# Reshaping a nanobody against Gimesia cytochrome c

The target, cytochrome c from Gimesia or possibly one domain of it: MAPVAAKNQKKIPAQEKVSQFMQAKLDSSKQVLEGMMTEDFQQIQKGAQKLIDMSNATQWQVVEGPVFAQQSAEFRSAAKELQDYAKKKNIDGVSLSYLHLTMTCIACHKQIKKTAVVMR

The starting nanobody: DVQLVESGGGLVHPGGSLRLSCAASGRTIRDLEMGWFRQAPGKDREFVAAIIEIIDRTYYADSVQGRFTISRDNDKNSVYLQMNSLKPEDTAVYYCAAAKSLFGDFDEETADYWGRGTQVTVSS

Predicted complex (target, then binder):
């Protein structure tokens, strides 16, 4: 009797893909923060670009109504401001944009918590 | 629509290596989950590997973990499967597949686009 071999249908269920996506956003946000602390504006730009790209890729995937669409647009706007200030080497502008970005993340998590049945 | 064309299949000895390519046309693959499936004679099509570039994540079936590597080249709009340490049980038709949904399962029922397949044969 052979052991149960993983026939390897799929490695990652859909729920875990959402979690992996949120982890990737967090990782990029940490990369930005590290760049802020070391004044590495290239690292800040790279992290911001990843955040912009992820936001653009998901805007058509997860739709729960106008509130989430607005929060996603605000997140993307903050990430673009962050990148623009990093290009100018303006650490004060970067810092304010990072705060804005963080507030959009918190607002989105509060909304998800109110509708907890949909996603984490 | 996206059209997928596989290439690079062939006959290799056990322990050998082969690199499959999947060229996509019709749209950029940047926002797609891309991957490889395979079907041996008389068996169901099974998942091999997938990549979601936008989040820099790759996934592998347990049977190929550590031996196969999926990668992509966005400039060439292509996905690759580097297959090392090939075994006779790797013999199959390999299919490139793509899915528009980044949050759904990636399997035969949910993939949106399929290539025609390329034969890989590992002779014992």
């Amino acid at each position: 009797m052979a052991p149960v071999a993983a026939k390897n249908q799929k490695k990652i269920p859909a729920q875990e893909k959402v979690s992996q996506f949120m982890q990737a956003k967090l990782d990029s946000s940490k990369q930005v923060l590290e760049g802020m602390m070391t004044e590495d504006f290239q690292q800040i730009q790279k992290g911001a670009q990843k955040l912009i790209d992820m936001s653009n890729a998901t805007q058509w995937q997860v739709v729960e109504g106008p509130v989430f669409a607005q929060q996603s647009a605000e997140f993307r706007s903050a990430a673009k401001e962050l990148q623009d200030y990093a290009k100018k080497k303006n650490i004060d502008g970067v810092s304010l944009s990072y705060l804005h970005l963080t507030m959009t993340c918190i607002a989105c998590h509060k909304q998800i918590k109110k509708t907890a049945v949909v996603m984490r | 629509d996206v059209q997928l064309v596989e290439s690079g299949g062939g006959l290799v000895h056990p322990g050998g290596s082969l690199r499959l390519s999947c060229a996509a046309s019709g749209r950029t693959i940047r926002d797609l989950e891309m991957g490889w499936f395979r079907q041996a004679p008389g068996k169901d099509r099974e998942f091999v590997a997938a990549i979601i570039e936008i989040i820099d994540r790759t996934y592998y079936a347990d049977s190929v973990q550590g031996r196969f590597t999926i990668s992509r080249d966005n400039d060439k709009n292509s996905v690759y499967l580097q297959m090392n340490s090939l075994k006779p049980e790797d013999t199959a038709v390999y299919y490139c597949a793509a899915a528009k949904s980044l949050f759904g399962d990636f399997d035969e029922e949910t993939a949106d686009y399929w290539g025609r397949g390329t034969q890989v044969t590992v002779s014992s």

The site spans the target's Gln9–Pro13 loop, the helical stretch from Ala14 to Asp27, and a patch from Asp53 to Val63. The nanobody meets it with all three CDR loops and part of its framework. Numbering is sequential along each chain, without an antibody scheme.

All structures and outcomes here are computed, not measured. Every swap is in the binder, and each variant is built from and compared with the reference, the best design so far.

## The loops facing Lys10, Lys17 and Asp53

The first variant combines Ala50→Leu in CDR2 with Asp107→Ser in CDR3. Ala50 has no steady contact, while Asp107 forms a salt bridge with target Lys10. The pair scores above the start and becomes the reference. Leu50 reaches target Ile12, plausibly filling space that alanine leaves empty, and Ser107 rests against Lys11. Framework Asp44 now pairs with target Lys10, and Phe47 also meets Ile12.

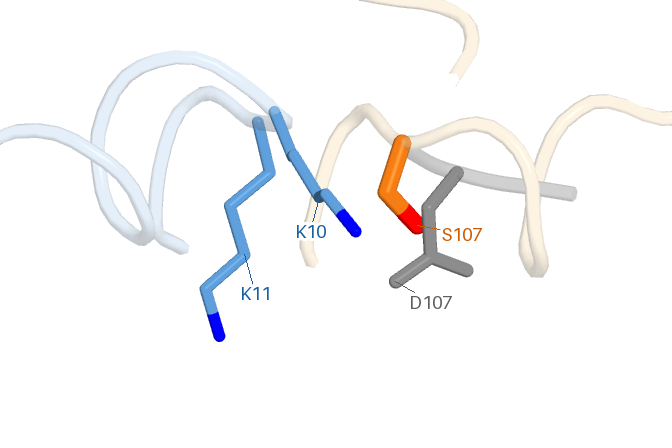
Asp107→Ser beside target Lys10 and Lys11, with the old side chain gray, the new one orange and target residues blue. Here and below, any dashes link polar atoms that lie close in one sampled model; a bond that most other predictions lack is treated as absent in the text.

Next come Glu53→Gly and Gly104→Ser. Binder Glu53 has no lasting partner, and Gly104 hydrogen-bonds through its backbone to target Lys17. The prediction is essentially level, so the reference stays. Gly53 is likewise unengaged, and Ser104 keeps the bond, which needs no particular side chain.

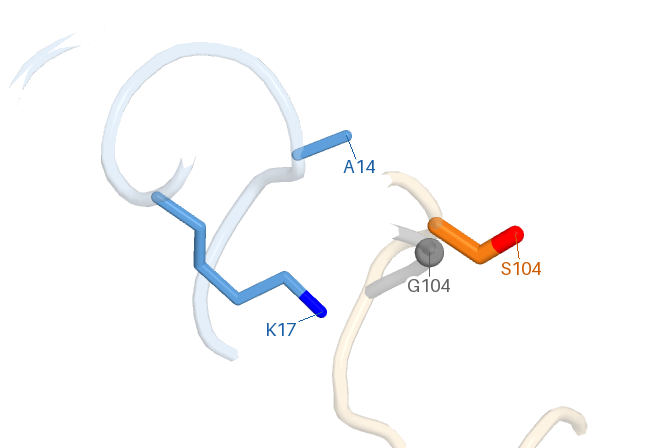
Gly104→Ser with target Ala14 and Lys17.

Arg30→Lys alters the CDR1 residue that pairs with target Asp53. This variant scores about the same and is not kept. Lys30 finds no steady partner, suggesting that the salt bridge contributes little.

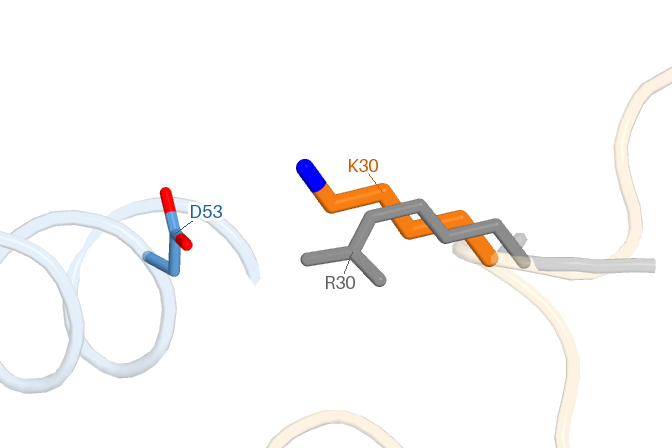
Arg30→Lys near target Asp53.

## Along the Lys11 loop and the adjoining helix

Ser101→Glu and Asp105→Tyr change CDR3 together. Ser101 only grazes target Lys17, whereas Asp105 lies against Lys11, forms a salt bridge with it and hydrogen-bonds to the Ala14 backbone. The variant comes out far behind in the prediction, with no reliable placement on the target. Losing the aspartate's polar contacts is a likely cause, although Glu101 may contribute.

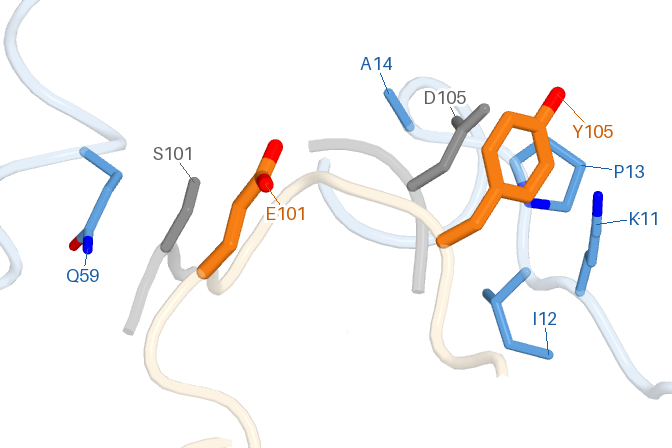
Asp105→Tyr and Ser101→Glu with target Lys11 to Ala14 and Gln59.

Ile55→Leu is paired with Phe106→Leu. Ile55 nestles among target Gln20, Phe21, Ala24 and Met54, and Phe106 shares a main-chain hydrogen bond with Ile12. The result is far inferior by the score, and the complex becomes uncertain. Leucine branches differently from isoleucine and lacks phenylalanine's flat ring, so either swap could spoil the fit or the loop shape.

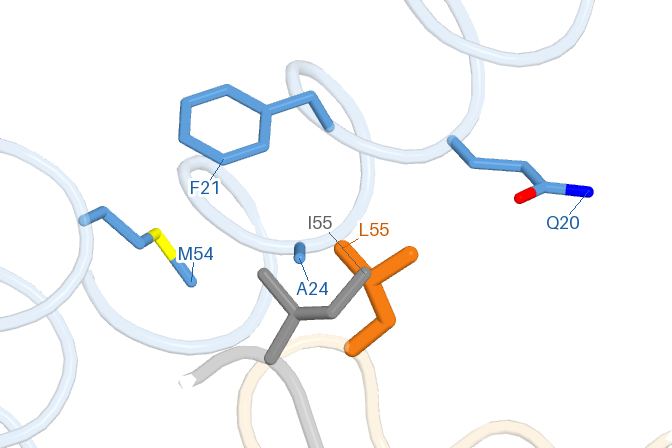
Ile55→Leu among target Gln20, Phe21, Ala24 and Met54.

Asp105→Leu, on its own, replaces the partner of target Lys11 and Ala14. It is predicted to bind much worse, and no dependable arrangement emerges. Leucine roughly matches aspartate in shape but can form neither a salt bridge nor a side-chain hydrogen bond, so the polar chemistry probably matters here.

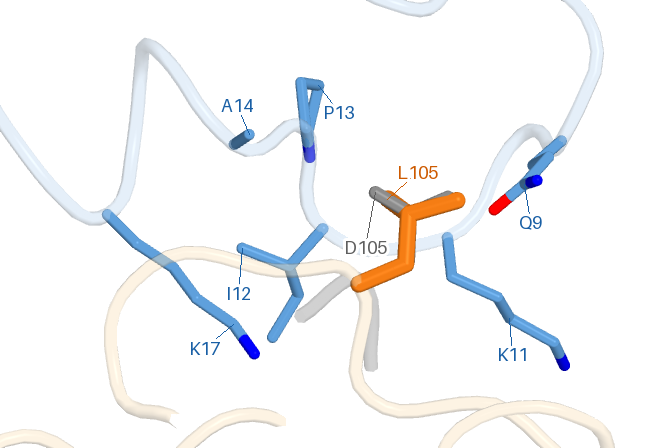
Asp105→Leu with target Gln9, Lys11 to Ala14, and Lys17.

Ser107→Glu puts an acid where serine touches target Lys11. It scores below the reference. Glu107 still lies against the lysine but forms no salt bridge, a reminder that nearby opposite charges need not pair. The contacts alone do not explain the decline.

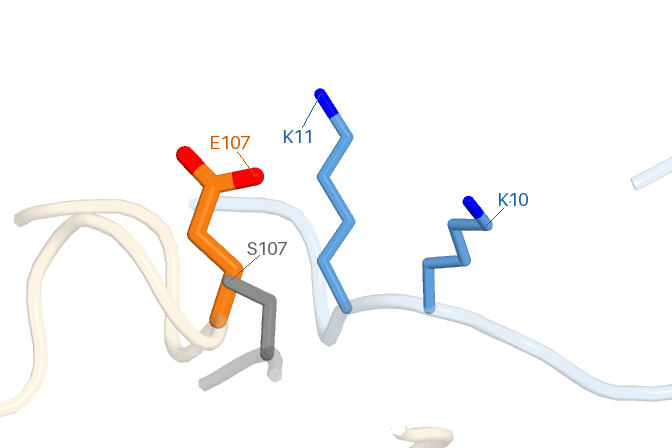
Ser107→Glu beside target Lys10 and Lys11.

## Around the target's Ile12

Tyr59→Arg replaces a CDR2 ring that covers target Ile12, Glu16 and Gln20. The variant falls far behind in the prediction and cannot be placed with confidence. Although arginine could in principle pair with Glu16, this surface appears to prefer a flat, uncharged ring.

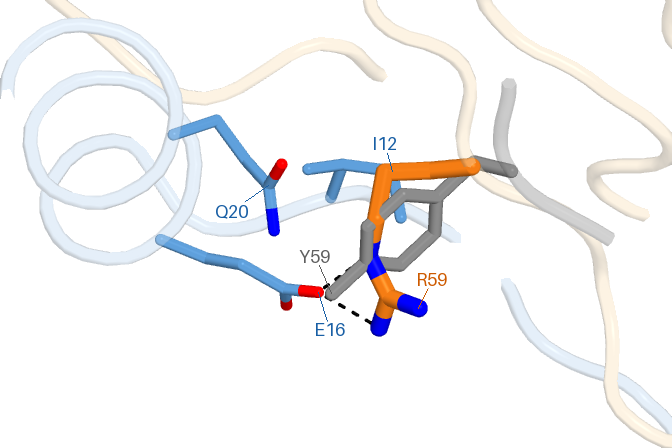
Tyr59→Arg facing target Ile12, Glu16 and Gln20.

Gly104→Trp and Phe106→Ala alter residues whose backbones bond to target Lys17 and Ile12, respectively. Together they score far below the reference, leaving no trustworthy model of the complex. Adding one large ring while removing another may distort CDR3, but their effects cannot be separated.

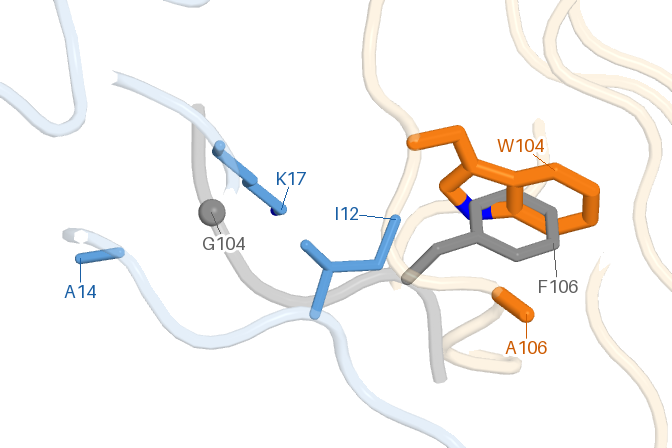
Phe106→Ala and Gly104→Trp with target Ile12, Ala14 and Lys17.

Tyr59→Phe removes just the hydroxyl from the ring over target Ile12, Glu16 and Gln20. This variant is superior by the score and becomes the reference. Phe59 touches the same residues, so the contacts offer no direct explanation. Perhaps the hydroxyl was costly to bury without a hydrogen-bond partner.

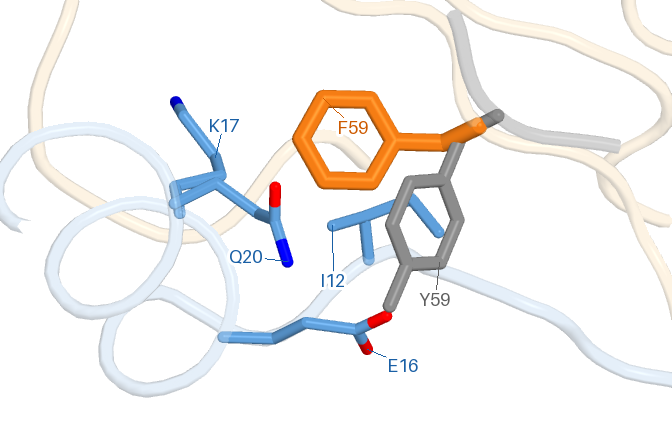
Tyr59→Phe with target Ile12, Glu16, Lys17 and Gln20.

Leu50→Ala and Phe59→Tyr restore two starting residues. Leu50 and Phe59 both contact target Ile12, with Phe59 also spanning Glu16 and Gln20. Predicted binding is much worse, with no convincing placement. Because this sequence differs from the first variant only at position 50, the leucine seems important in this background.

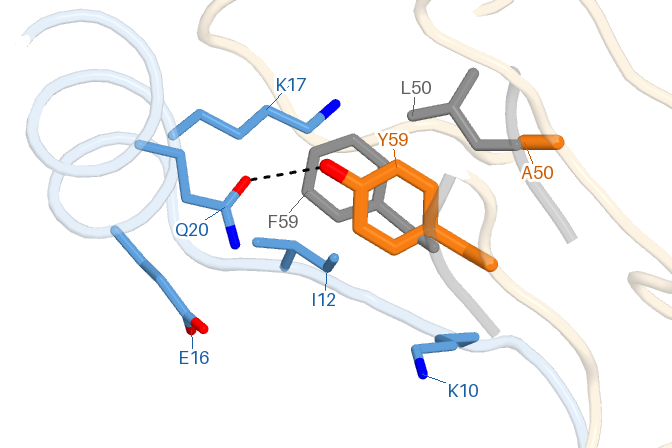
Phe59→Tyr and Leu50→Ala with target Lys10, Ile12, Glu16, Lys17 and Gln20.

## CDR3 and CDR2 between the target's helices

Ser101→Trp accompanies Leu102→Glu. Ser101 barely reaches target Lys17, while Leu102 touches Ala57 and makes backbone hydrogen bonds to Lys17 and Gln61. The score hardly moves, and the reference stands. Trp101 spreads over target Phe21, Ala57 and Gln59, while Glu102 retains only the Lys17 bond and binder Ile54 leaves Phe21. Gains and losses may cancel.

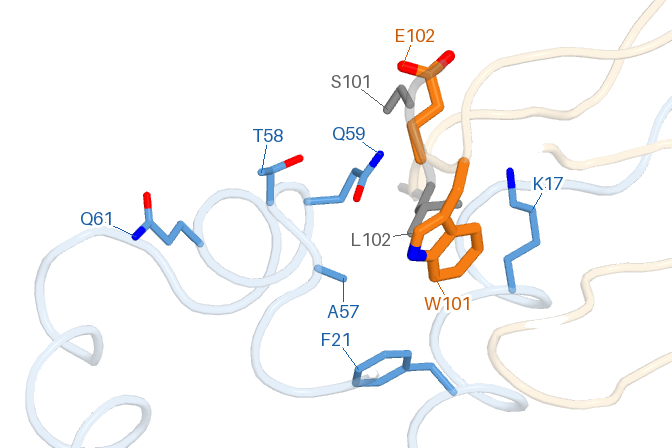
Leu102→Glu and Ser101→Trp with target Lys17, Phe21, Ala57 to Gln59, and Gln61.

Ile54→Lys is combined with Asp105→Val. Ile54 sits against target Phe21 and Asp53, and Asp105 engages Lys11 and Ala14. This pair is greatly inferior by the score, and its position on the target is unresolved. Valine, like leucine, cannot supply aspartate's polar bonds, so the effect of Lys54 remains unknown.

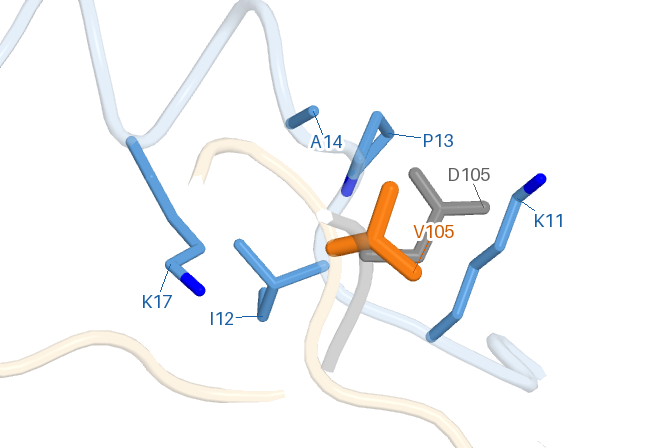
Asp105→Val, laid onto the earlier design's pose, with target Lys11 to Ala14 and Lys17.

Phe103→Asp and Gly104→Arg introduce neighboring opposite charges. Phe103 contacts target Val18, Phe21, Thr58, Gln61 and Val62, and the Gly104 backbone bonds to Lys17. The variant comes out ahead in the prediction and takes over as the reference. Asp103 touches only Val63, and Arg104 preserves the backbone bond. Elsewhere, binder Glu33 and Leu50 gain packing against target Lys17, and Arg30 gains a backbone hydrogen bond with Gln59, while Leu102 loses its bond to Lys17. Neither new charge forms a salt bridge with the target, so the benefit may come from the loops settling differently.

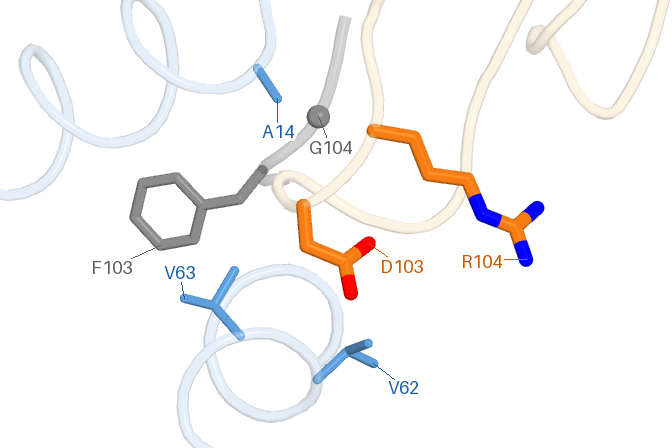
Phe103→Asp and Gly104→Arg with target Ala14, Val62 and Val63, the old binder laid onto the new pose.

Leu50→Trp and Ser101→His enlarge two side chains. Leu50 contacts target Ile12 and Lys17, and Ser101 now touches Val62. The variant scores far below the reference. His101 keeps Val62 and adds a backbone bond to Lys17, but Trp50 retains only Ile12. Binder Glu33 also stops packing against Lys17, and Leu102 loses a main-chain bond to target Gln59. Crowding by either ring could be responsible.

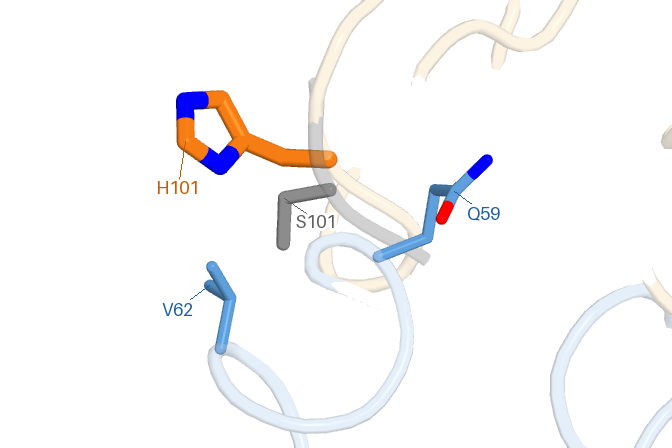
Ser101→His near target Gln59 and Val62.

Leu50→Ala and Arg104→Gly shrink the residue against target Ile12 and Lys17 and the one whose backbone bonds to Lys17. The pair is predicted to bind worse. Ala50 merely brushes Ile12, while Gly104 keeps its bond. CDR3 picks up contacts with target Ile12, Lys17 and Gln59, but binder Arg30 lets go of Asp53 and Gln59, and Ile54 leaves Ala57. Thinner packing at position 50 fits the earlier results, though losing arginine may also matter.

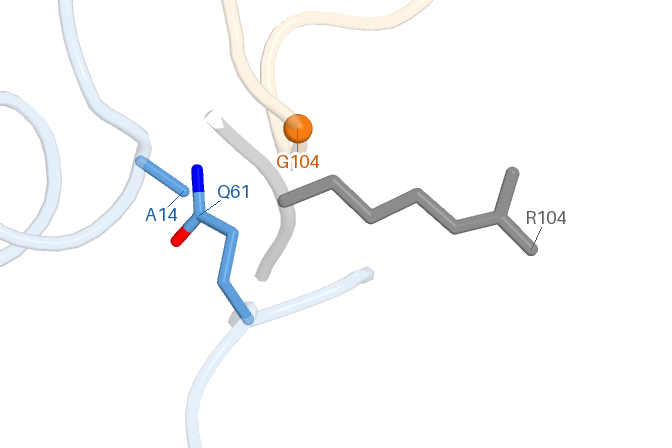
Arg104→Gly with target Ala14 and Gln61.

Arg104→Leu comes with Asp105→Arg. Arg104 has its backbone bond to target Lys17, and Asp105 touches Pro13 while bonding to Lys11 and Ala14. The variant lands far behind in the prediction, without a credible bound arrangement. A positive charge facing Lys11 is the likely problem, although Leu104 is not tested alone.

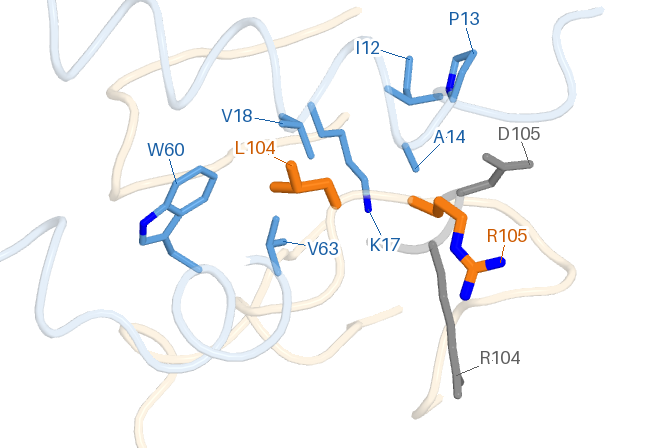
Asp105→Arg and Arg104→Leu, laid onto the earlier design's pose, with target Ile12 to Ala14, Lys17, Val18, Trp60 and Val63.

## The interface as a whole

The best design carries Ala50→Leu, Tyr59→Phe, Phe103→Asp, Gly104→Arg and Asp107→Ser. It scores far above the start, with a moderately confident predicted interface.

Its sequence: DVQLVESGGGLVHPGGSLRLSCAASGRTIRDLEMGWFRQAPGKDREFVALIIEIIDRTFYADSVQGRFTISRDNDKNSVYLQMNSLKPEDTAVYYCAAAKSLDRDFSEETADYWGRGTQVTVSS

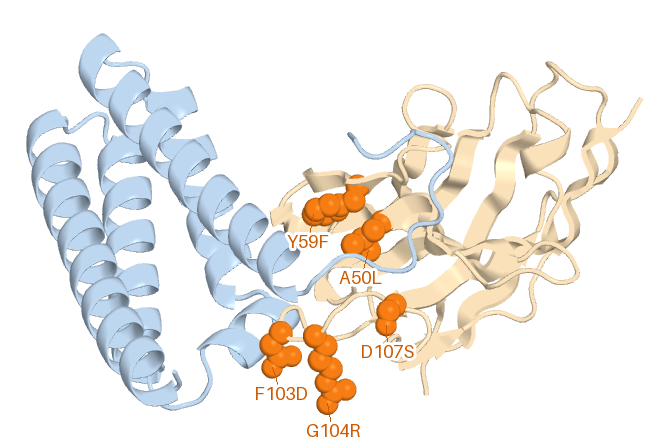
The final complex, with the target pale blue, the binder pale orange and side chains that differ from the start as orange spheres.

The predictions favor a binder that covers the target's Ile12 and Lys17 with a medium aliphatic side chain, Leu50, and a nonpolar ring, Phe59. They also favor Asp105 against target Lys11 and the Ala14 backbone, since every variant that replaces it loses a reliable placement. Binder Ile54 and Ile55 cover the surface around target Phe21, and Phe106 bonds through its backbone to Ile12. These three are sensible to retain, although they are only changed alongside other residues.

Asp103 and Arg104 are favored as a pair, and serine is preferred to glutamate at 107. Binder positions 30 and 53 appear more forgiving. The predictions argue against arginine at 59, nonpolar or positive residues at 105 and, less directly, alanine or tryptophan at 50.